# Reshaping a minibinder against a *Christiangramia* TonB C-terminal domain-containing protein

Target sequence: MKKNILKNLALGWMLLFAASAFAQDEAVPFAVADKAPAYPGCENLSGEALQDCTSQKIINFVNSNFDTSLGKKLGIVGSTRIVVQFKIDADGNTIDVRSRSLDNDATVRERLQTEANRVVEKLPNMKPAEKEGKKVAILYSLPIQFEVPKTTEEKN

Starting binder, 84 residues: QVTLYGFSFAFLMGMGGNPEKAMKFLEKQKKKGLSKEKLEELFEYIRDFIKAHFRMNYGDDEETEKKLEKMLKILEKNFEKLIQ

Predicted complex (target, then binder):
Amino acid sequence: MKKNILKNLALGWMLLFAASAFAQDEAVPFAVADKAPAYPGCENLSGEALQDCTSQKIINFVNSNFDTSLGKKLGIVGSTRIVVQFKIDADGNTIDVRSRSLDNDATVRERLQTEANRVVEKLPNMKPAEKEGKKVAILYSLPIQFEVPKTTEEKN
Amino acid sequence: QVTLYGFSFAFLMGMGGNPEKAMKFLEKQKKKGLSKEKLEELFEYIRDFIKAHFRMNYGDDEETEKKLEKMLKILEKNFEKLIQ
Repeated sequence: MKKNILKNLALGWMLLFAASAFAQDEAVPFAVADKAPAYPGCENLSGEALQDCTSQKIINFVNSNFDTSLGKKLGIVGSTRIVVQFKIDADGNTIDVRSRSLDNDATVRERLQTEANRVVEKLPNMKPAEKEGKKVAILYSLPIQFEVPKTTEEKN
Repeated sequence: QVTLYGFSFAFLMGMGGNPEKAMKFLEKQKKKGLSKEKLEELFEYIRDFIKAHFRMNYGDDEETEKKLEKMLKILEKNFEKLIQ
């Protein structure tokens, strides 16, 4: 029996095992696509420029649409942080939105998470990500930090 | 304000809640010459990201919070060694 024959058989076994592992677990924490999703206005970019354009427009959209008056209504002083996780699916739609606030108060966390989800769910349709010429879903994690401005006095 | 200074979404997505990847990233930034103050700011951001990611995926019951606290103490200790 030749050593090279044993290596080839073992390599074939490992490839079959690897294929089974892919079928068993599609939840790769962060799939790297060949092309990032394209937010409206980013479609003519490629590579890193496309990725940066889409990311910046998502950030700008969130900043423009997040109701920062919630911070004062909820008694938040200074800044607060929320992590939002979502998918851009193969049709370019935002799906599976969920979030987690770091606030210590459970009621405050729920209110902030609801607002973060509301805003991210309003993201416009995008050109979907591509991998090997095929449209694919991609997972995003977006950390949100906003500051509640200090006010000496405020009326509703 | 959502701001990510020079740290792409690709890195944060690849790191997830993994403290070893976070420490490798922080070590790399120190080697690139990032100041102690900026390393501390970056660490606080990464720590908060890991905390939220952990809670989102595993919950925040008492047992889960004890595991998170233990992990964060190790991460903080390793970071203190890095910036000495």

The site is a set of target strands flanked by helices. The binder's first helix rests Phe9, Leu12 and Met13 against a largely nonpolar patch that includes target Tyr140, Leu142 and Pro143. Its third helix crosses target Val83 and Leu102, while binder Asp48 and Asp60 form salt bridges with target Arg81 and Arg100.

All structures, and all verdicts on whether binding rises, falls or holds, come from computation rather than experiment. Each candidate carries mutations in the binder and is compared with the template, the best design so far.

## Leu4 to Ala, Ala52 to Gln, Asp60 to Leu

This candidate ranks worse than the starting design and yields no reliable binding geometry. Leu60 cannot keep aspartate's salt bridge to target Arg100, Gln52 may crowd target Val83 and Leu102, and Ala4 shortens a side chain that grazed target Pro143. Their effects cannot be separated.

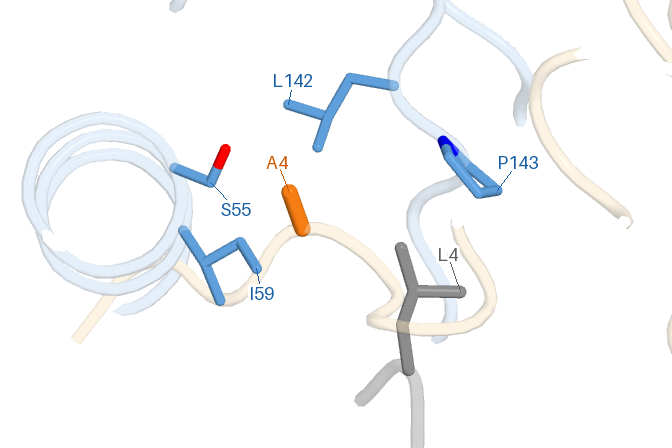
Leu4 to Ala, overlaid on the earlier pose near target Ile59, Leu142 and Pro143, with the old side chain gray, the new one orange and target residues blue. The close-ups each come from a single predicted structure, whose polar contacts are dashed; the text counts only contacts that most of the models share.

## Met15 to Gly

The mutation ranks worse, leaving the binder's placement uncertain. Met15 only brushed target Phe30, so contacts explain little. Glycine's flexibility may destabilize the first helix.

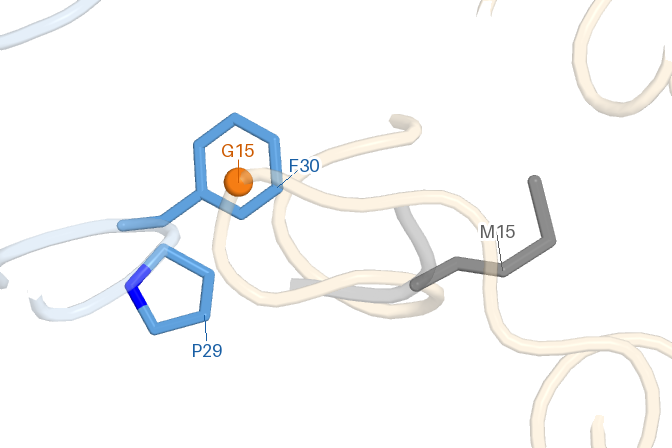
Met15 to Gly, overlaid on the earlier pose near target Pro29 and Phe30.

## Gly14 to Asn, Tyr45 to Asn, Ala52 to Ser

These mutations rank worse, with no dependable model of the complex. Asn45 removes a ring that lay against target Arg81 and Pro143, Ser52 brings a hydroxyl toward target Val83 and Leu102, and Asn14 adds bulk near target Phe30. Any could contribute.

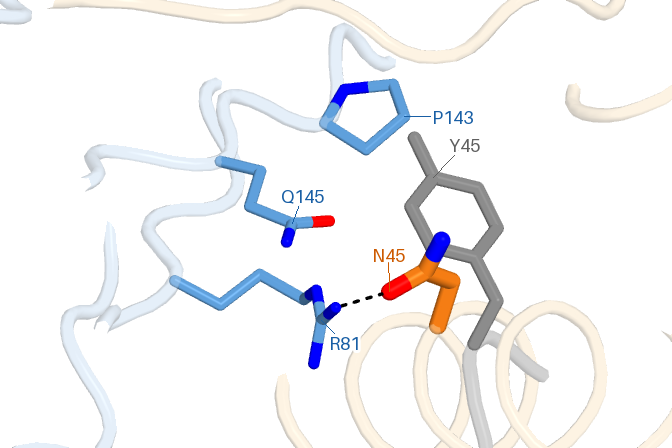
Tyr45 to Asn, with target Arg81, Pro143 and Gln145.

## Val2 to Thr, Phe49 to Trp, Asn57 to Gln

The candidate ranks worse, and its docking is unresolved. Val2 touched target Ile144, Phe49 covered target Val83, Ser141 and Pro143, and Asn57 hydrogen-bonded to target Arg98. Added polarity at position 2 or extra size at the others may disturb these fits.

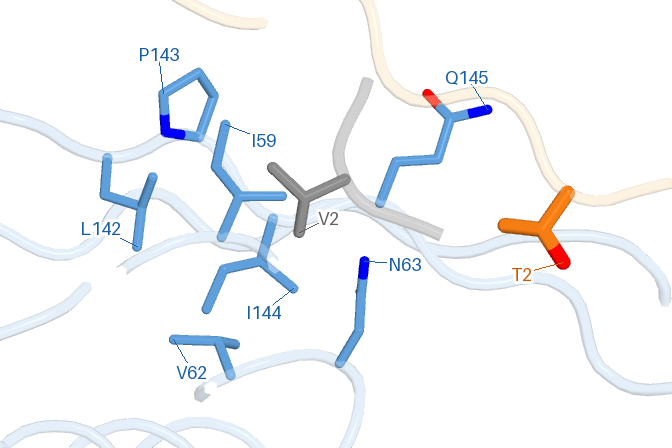
Val2 to Thr, overlaid on the earlier pose near target Val62, Asn63 and Ile144.

## Asp60 to Lys

Reversing this charge ranks worse and gives no trustworthy pose. Aspartate paired with target Arg100, so lysine probably replaces attraction with repulsion. The starting design remains the template.

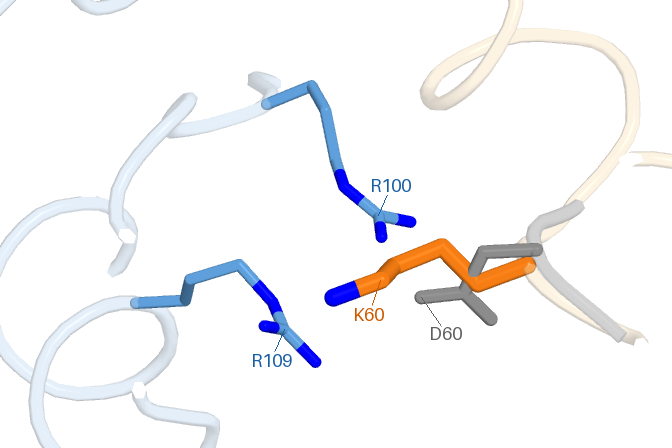
Asp60 to Lys, overlaid on the earlier pose near target Arg100 and Arg109.

## Met56 to Ile

Isoleucine ranks better and enters the template. In the third helix, it retains methionine's contacts with target Gln85, Arg98, Ser99 and Arg100 and also reaches target Val83. A compact, branched hydrocarbon seems to suit this strand surface, even though binder Asn57 loses its hydrogen bond to target Arg98.

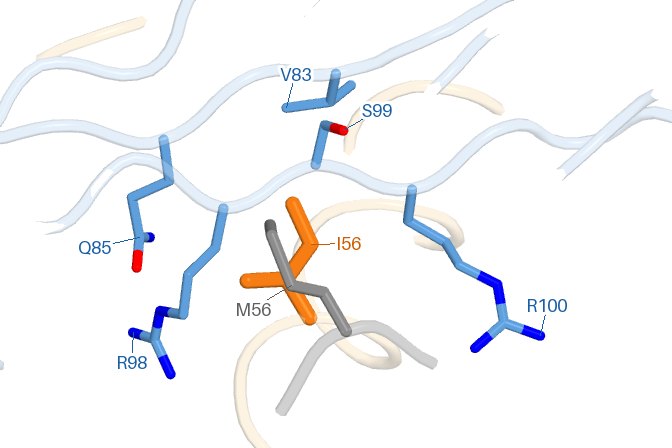
Met56 to Ile, with target Val83, Gln85 and Arg98 through Arg100.

## Gln1 to Glu, Arg55 to Ala, Asn57 to Ser

This combination ranks worse, with no credible placement. Glu1 puts a negative charge near target Glu147, whose backbone bonded with that of Gln1. Ala55 relieves a like-charge encounter with target Arg100 but sacrifices packing there. Asn57 had little contact to lose.

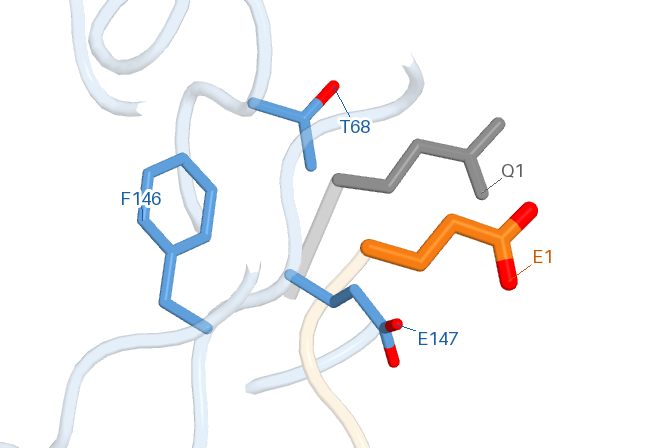
Gln1 to Glu, with target Thr68, Phe146 and Glu147.

## Leu12 to Val

The ranking is essentially unchanged, so Leu12 stays. Valine still meets target Pro143. As the binder shifts, its Leu4 gains contact with target Leu142 and its Phe49 leaves target Pro143, changes that may offset each other.

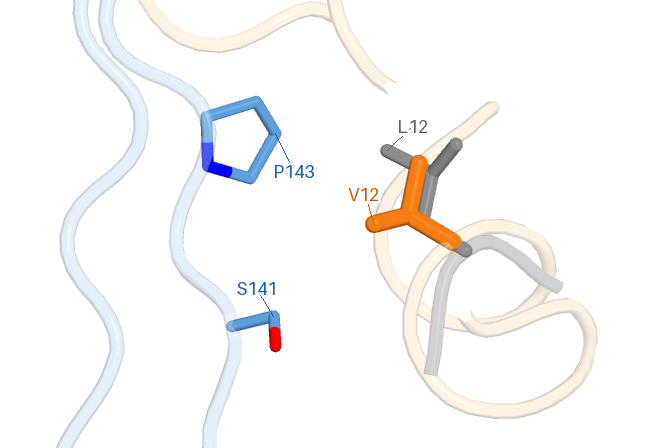
Leu12 to Val near target Ser141 and Pro143, with the old binder overlaid on the new pose.

## Phe7 to His, Ala10 to His, Arg55 to Tyr

The candidate ranks better and becomes the template. Where Ala10 scarcely reached target Gln51, His10 hydrogen-bonds to target Asp52. Tyr55 keeps contact with target Arg100 without arginine's like charge and extends to target Leu102. Position 7 makes no lasting contact either way. The changes at 10 and 55 are plausible contributors, but neither is isolated.

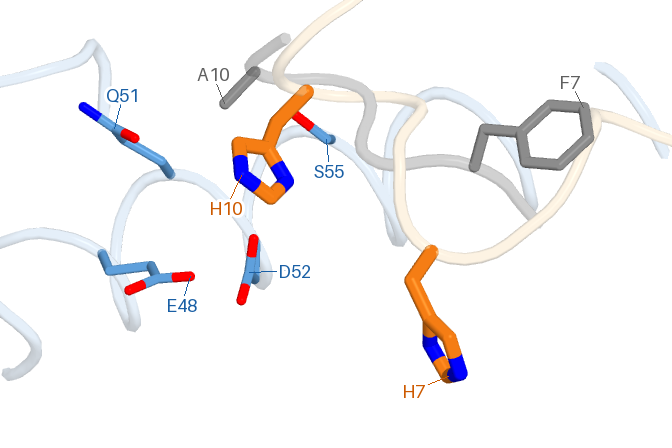
Ala10 to His and Phe7 to His, with target Glu48, Gln51, Asp52 and Ser55.

## Gly6 to Pro, Ala52 to Gly, His53 to Val

Together these rank better, and all are carried forward. Contacts do not explain the gain: Gly52 only skims target Val83, Arg100 and Leu102, which alanine rested against, Val53 is as peripheral as histidine was, and binder Leu4 loses contact with target Pro143. Pro6 has no steady target partner but might stiffen its loop.

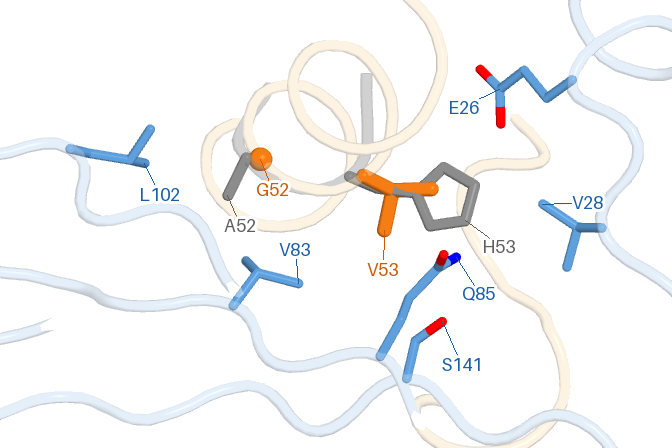
Ala52 to Gly and His53 to Val near target Val83, Gln85 and Leu102, with the old binder overlaid on the new pose.

## Phe11 to Leu, Lys24 to Ala, Lys31 to Glu

This set ranks about level with the template and is not kept. None of these positions engages the target consistently, before or after. A shift brings binder Met13 onto target Pro143 and takes binder Lys51 off target Leu102.

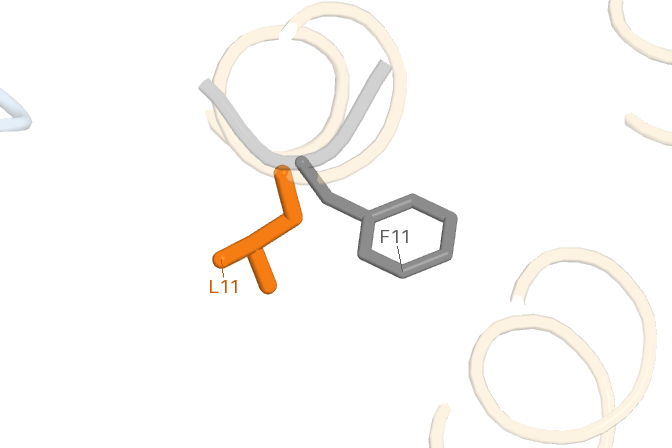
Phe11 to Leu, with no target residue close enough to draw.

## Phe11 to Leu

Alone, this mutation also leaves the ranking about the same, and Phe11 stays. Neither side chain holds a target contact. The binder moves, its His10 settling against target Asp52 and its Lys51 again leaving target Leu102.

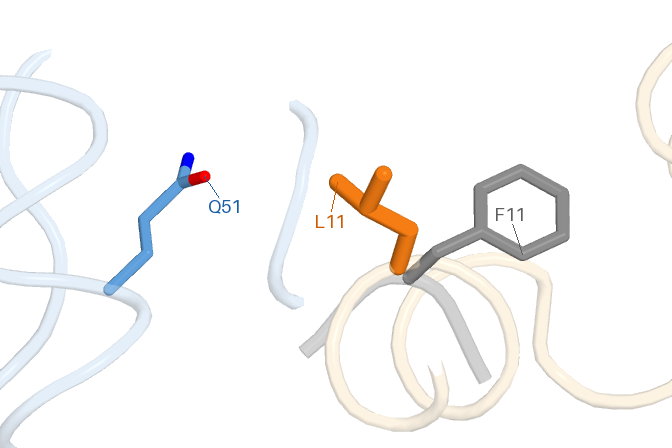
Phe11 to Leu, with target Gln51.

## Pro19 to Val, Tyr45 to Arg, Tyr58 to Phe

The candidate roughly ties with the template, which is retained. Arg45 gives up tyrosine's packing against target Arg81 and Pro143, along with a hydrogen bond to the latter's backbone, and places like charges together. A new hydrogen bond from binder Asn57 to target Gln85 may partly compensate. Positions 19 and 58 remain free of steady contacts.

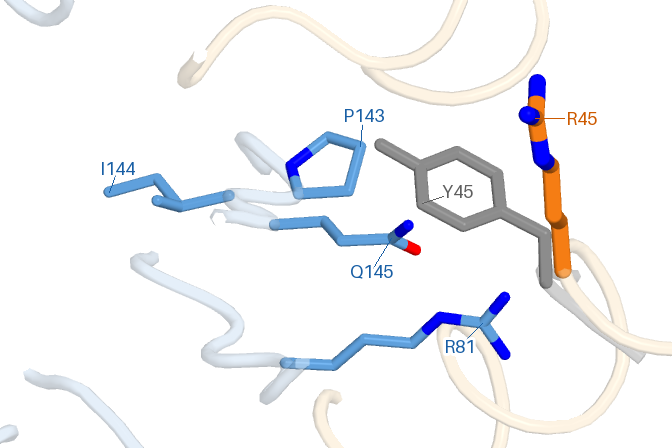
Tyr45 to Arg, with target Arg81, Pro143 and Gln145.

## Phe49 to Val

Valine ranks better and joins the template. Phenylalanine spanned target Val83, Ser141 and Pro143, whereas valine keeps only the proline, and binder Ile56 loses target Val83. Since the pose shifts, the smaller side chain may let the whole binder seat more favorably, an inference the lost contacts alone would not suggest.

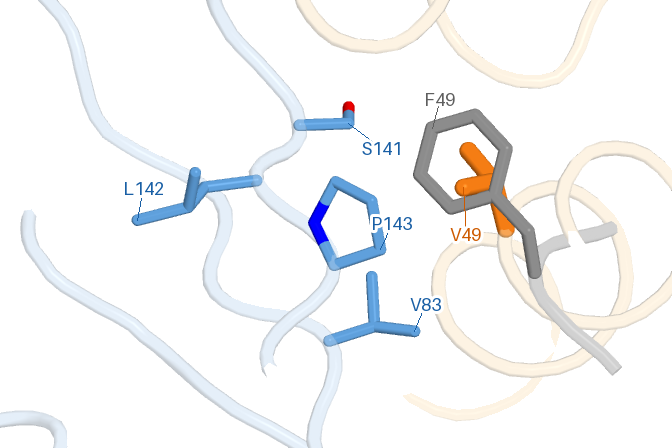
Phe49 to Val, with target Val83, Ser141 and Pro143.

## Val49 to Gln

Glutamine ranks worse, despite keeping target Pro143 and adding a hydrogen bond to target Ser141. The binder moves, gaining contacts through His10 and Ile56, but its Phe9 leaves target Pro143 and its His10 leaves target Tyr140. A longer, polar side chain may disrupt the seating valine allows.

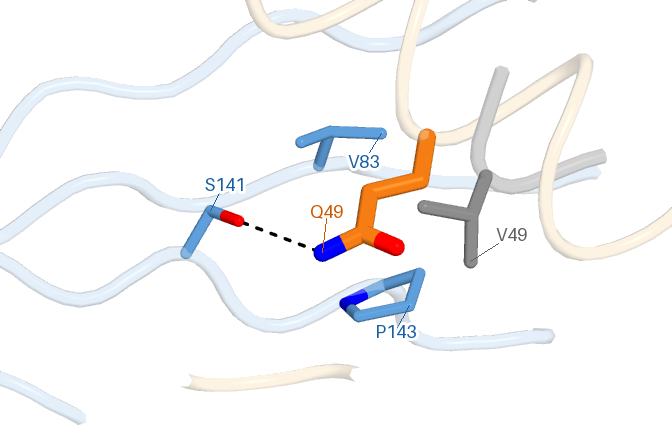
Val49 to Gln, with target Val83, Ser141 and Pro143.

## His10 to Ser, Leu12 to Arg, Asp60 to Asn

This candidate ranks far worse. Ser10 loses histidine's packing against target Gln51 and Tyr140, and Asn60 reduces the salt bridge with target Arg100 to a hydrogen bond. In the shifted pose, binder Phe9 abandons target Ile59, Leu142 and Pro143. A new salt bridge from Arg12 to target Glu48 and added contacts from binder Val2 and Leu4 apparently cannot compensate.

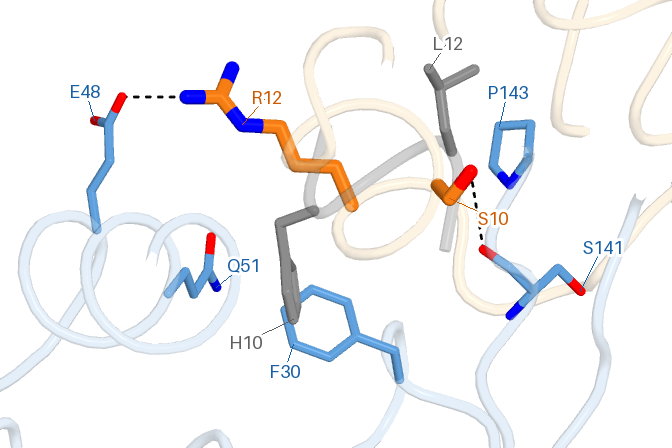
His10 to Ser and Leu12 to Arg near target Glu48, Gln51 and Pro143, with the old binder overlaid on the new pose.

## Gln1 to Asn, Tyr45 to Phe, Lys51 to Trp

The result ranks far worse, although local contacts change little. Asn1 stays peripheral, Phe45 keeps target Arg81 and Pro143, and Trp51 adds target Arg100 to lysine's contact with target Leu102. However, binder Glu44 loses its backbone hydrogen bond with target Arg81, and binder Tyr55 leaves target Leu102. Tryptophan's bulk may cause this displacement, but it is not tested alone.

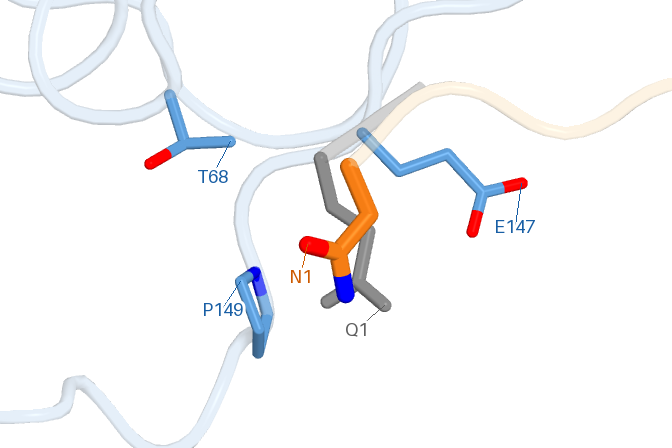
Gln1 to Asn, with target Thr68, Glu147 and Pro149.

## Met13 to Phe, Lys51 to Ala, Ile56 to Asp

These mutations rank far worse and leave no convincing complex. Met13 nestled among target Ile58, Tyr140 and Leu142 and bonded backbone to backbone with target Ser141, a fit a rigid ring may spoil. Ala51 shortens the side chain that met target Leu102. Asp56 offers charge to target Arg98 and Arg100 but forfeits isoleucine's nonpolar surface.

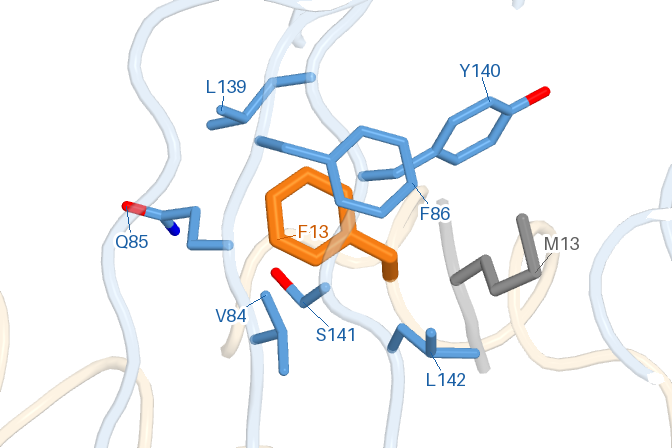
Met13 to Phe, overlaid on the earlier pose near target Tyr140, Ser141 and Leu142.

## Gln1 to Arg, Val2 to Gln, Met13 to Tyr

The candidate ranks worse. Tyr13 touches target Phe30 and Tyr140 and hydrogen-bonds to target Asp52, but loses methionine's hold on target Ile58, Ser141 and Leu142. Gln2 trades packing against target Asn63 and Ile144 for backbone bonds at target Thr68 and Ser69, while Arg1 stays marginal. Binder Phe9 and His10 also lose packing as the pose shifts, suggesting that the new polar bonds are a poor exchange.

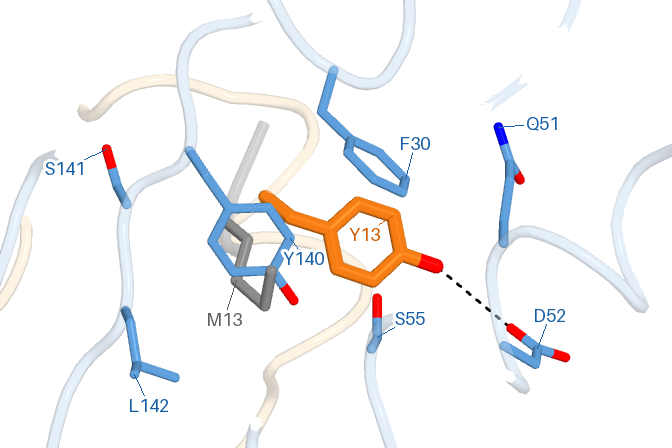
Met13 to Tyr, with target Phe30, Asp52, Tyr140 and Leu142.

## What the predictions favor

The best design is the template that gained Val49. It ranks far better than the start and has a confidently predicted interface.

Final sequence: QVTLYPHSFHFLMGMGGNPEKAMKFLEKQKKKGLSKEKLEELFEYIRDVIKGVFYINYGDDEETEKKLEKMLKILEKNFEKLIQ

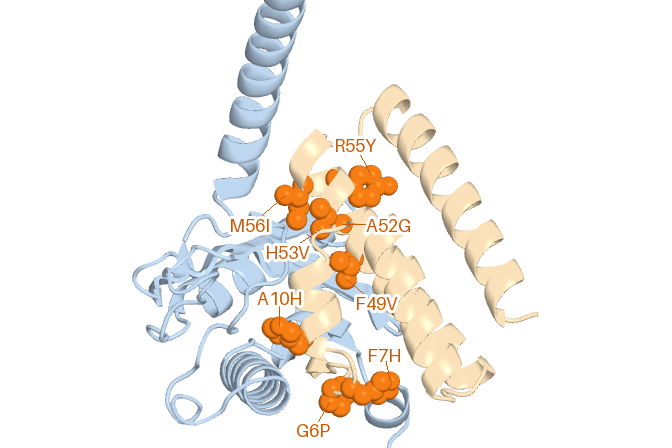
The final complex, with the target pale blue, the binder pale orange and side chains differing from the start as orange spheres.

The predictions favor nonpolar coverage of target Ile58, Ile59 and Tyr140 through Ile144, supplied by binder Val2, Leu4, Phe9 and Met13, with His10 against target Gln51 and Tyr140. Aromatic replacements for Met13 and polar replacements for Val2 appear only in candidates that rank worse, though always alongside other mutations.

Along the binder's third helix, single mutations support compact, branched hydrocarbons: Val49 against target Pro143 and Ile56 over target Arg98 through Arg100. Acidic Asp48 and Asp60 complement target Arg81 and Arg100. Tyr45 and Tyr55 lie against those same arginines and Lys51 meets target Leu102, although the evidence for these particular side chains is weaker.

The models disfavor positive charge at binder position 60, glycine at 15 and glutamine at 49. More broadly, they caution against adding a hydrogen bond or salt bridge at the expense of the first helix's packing.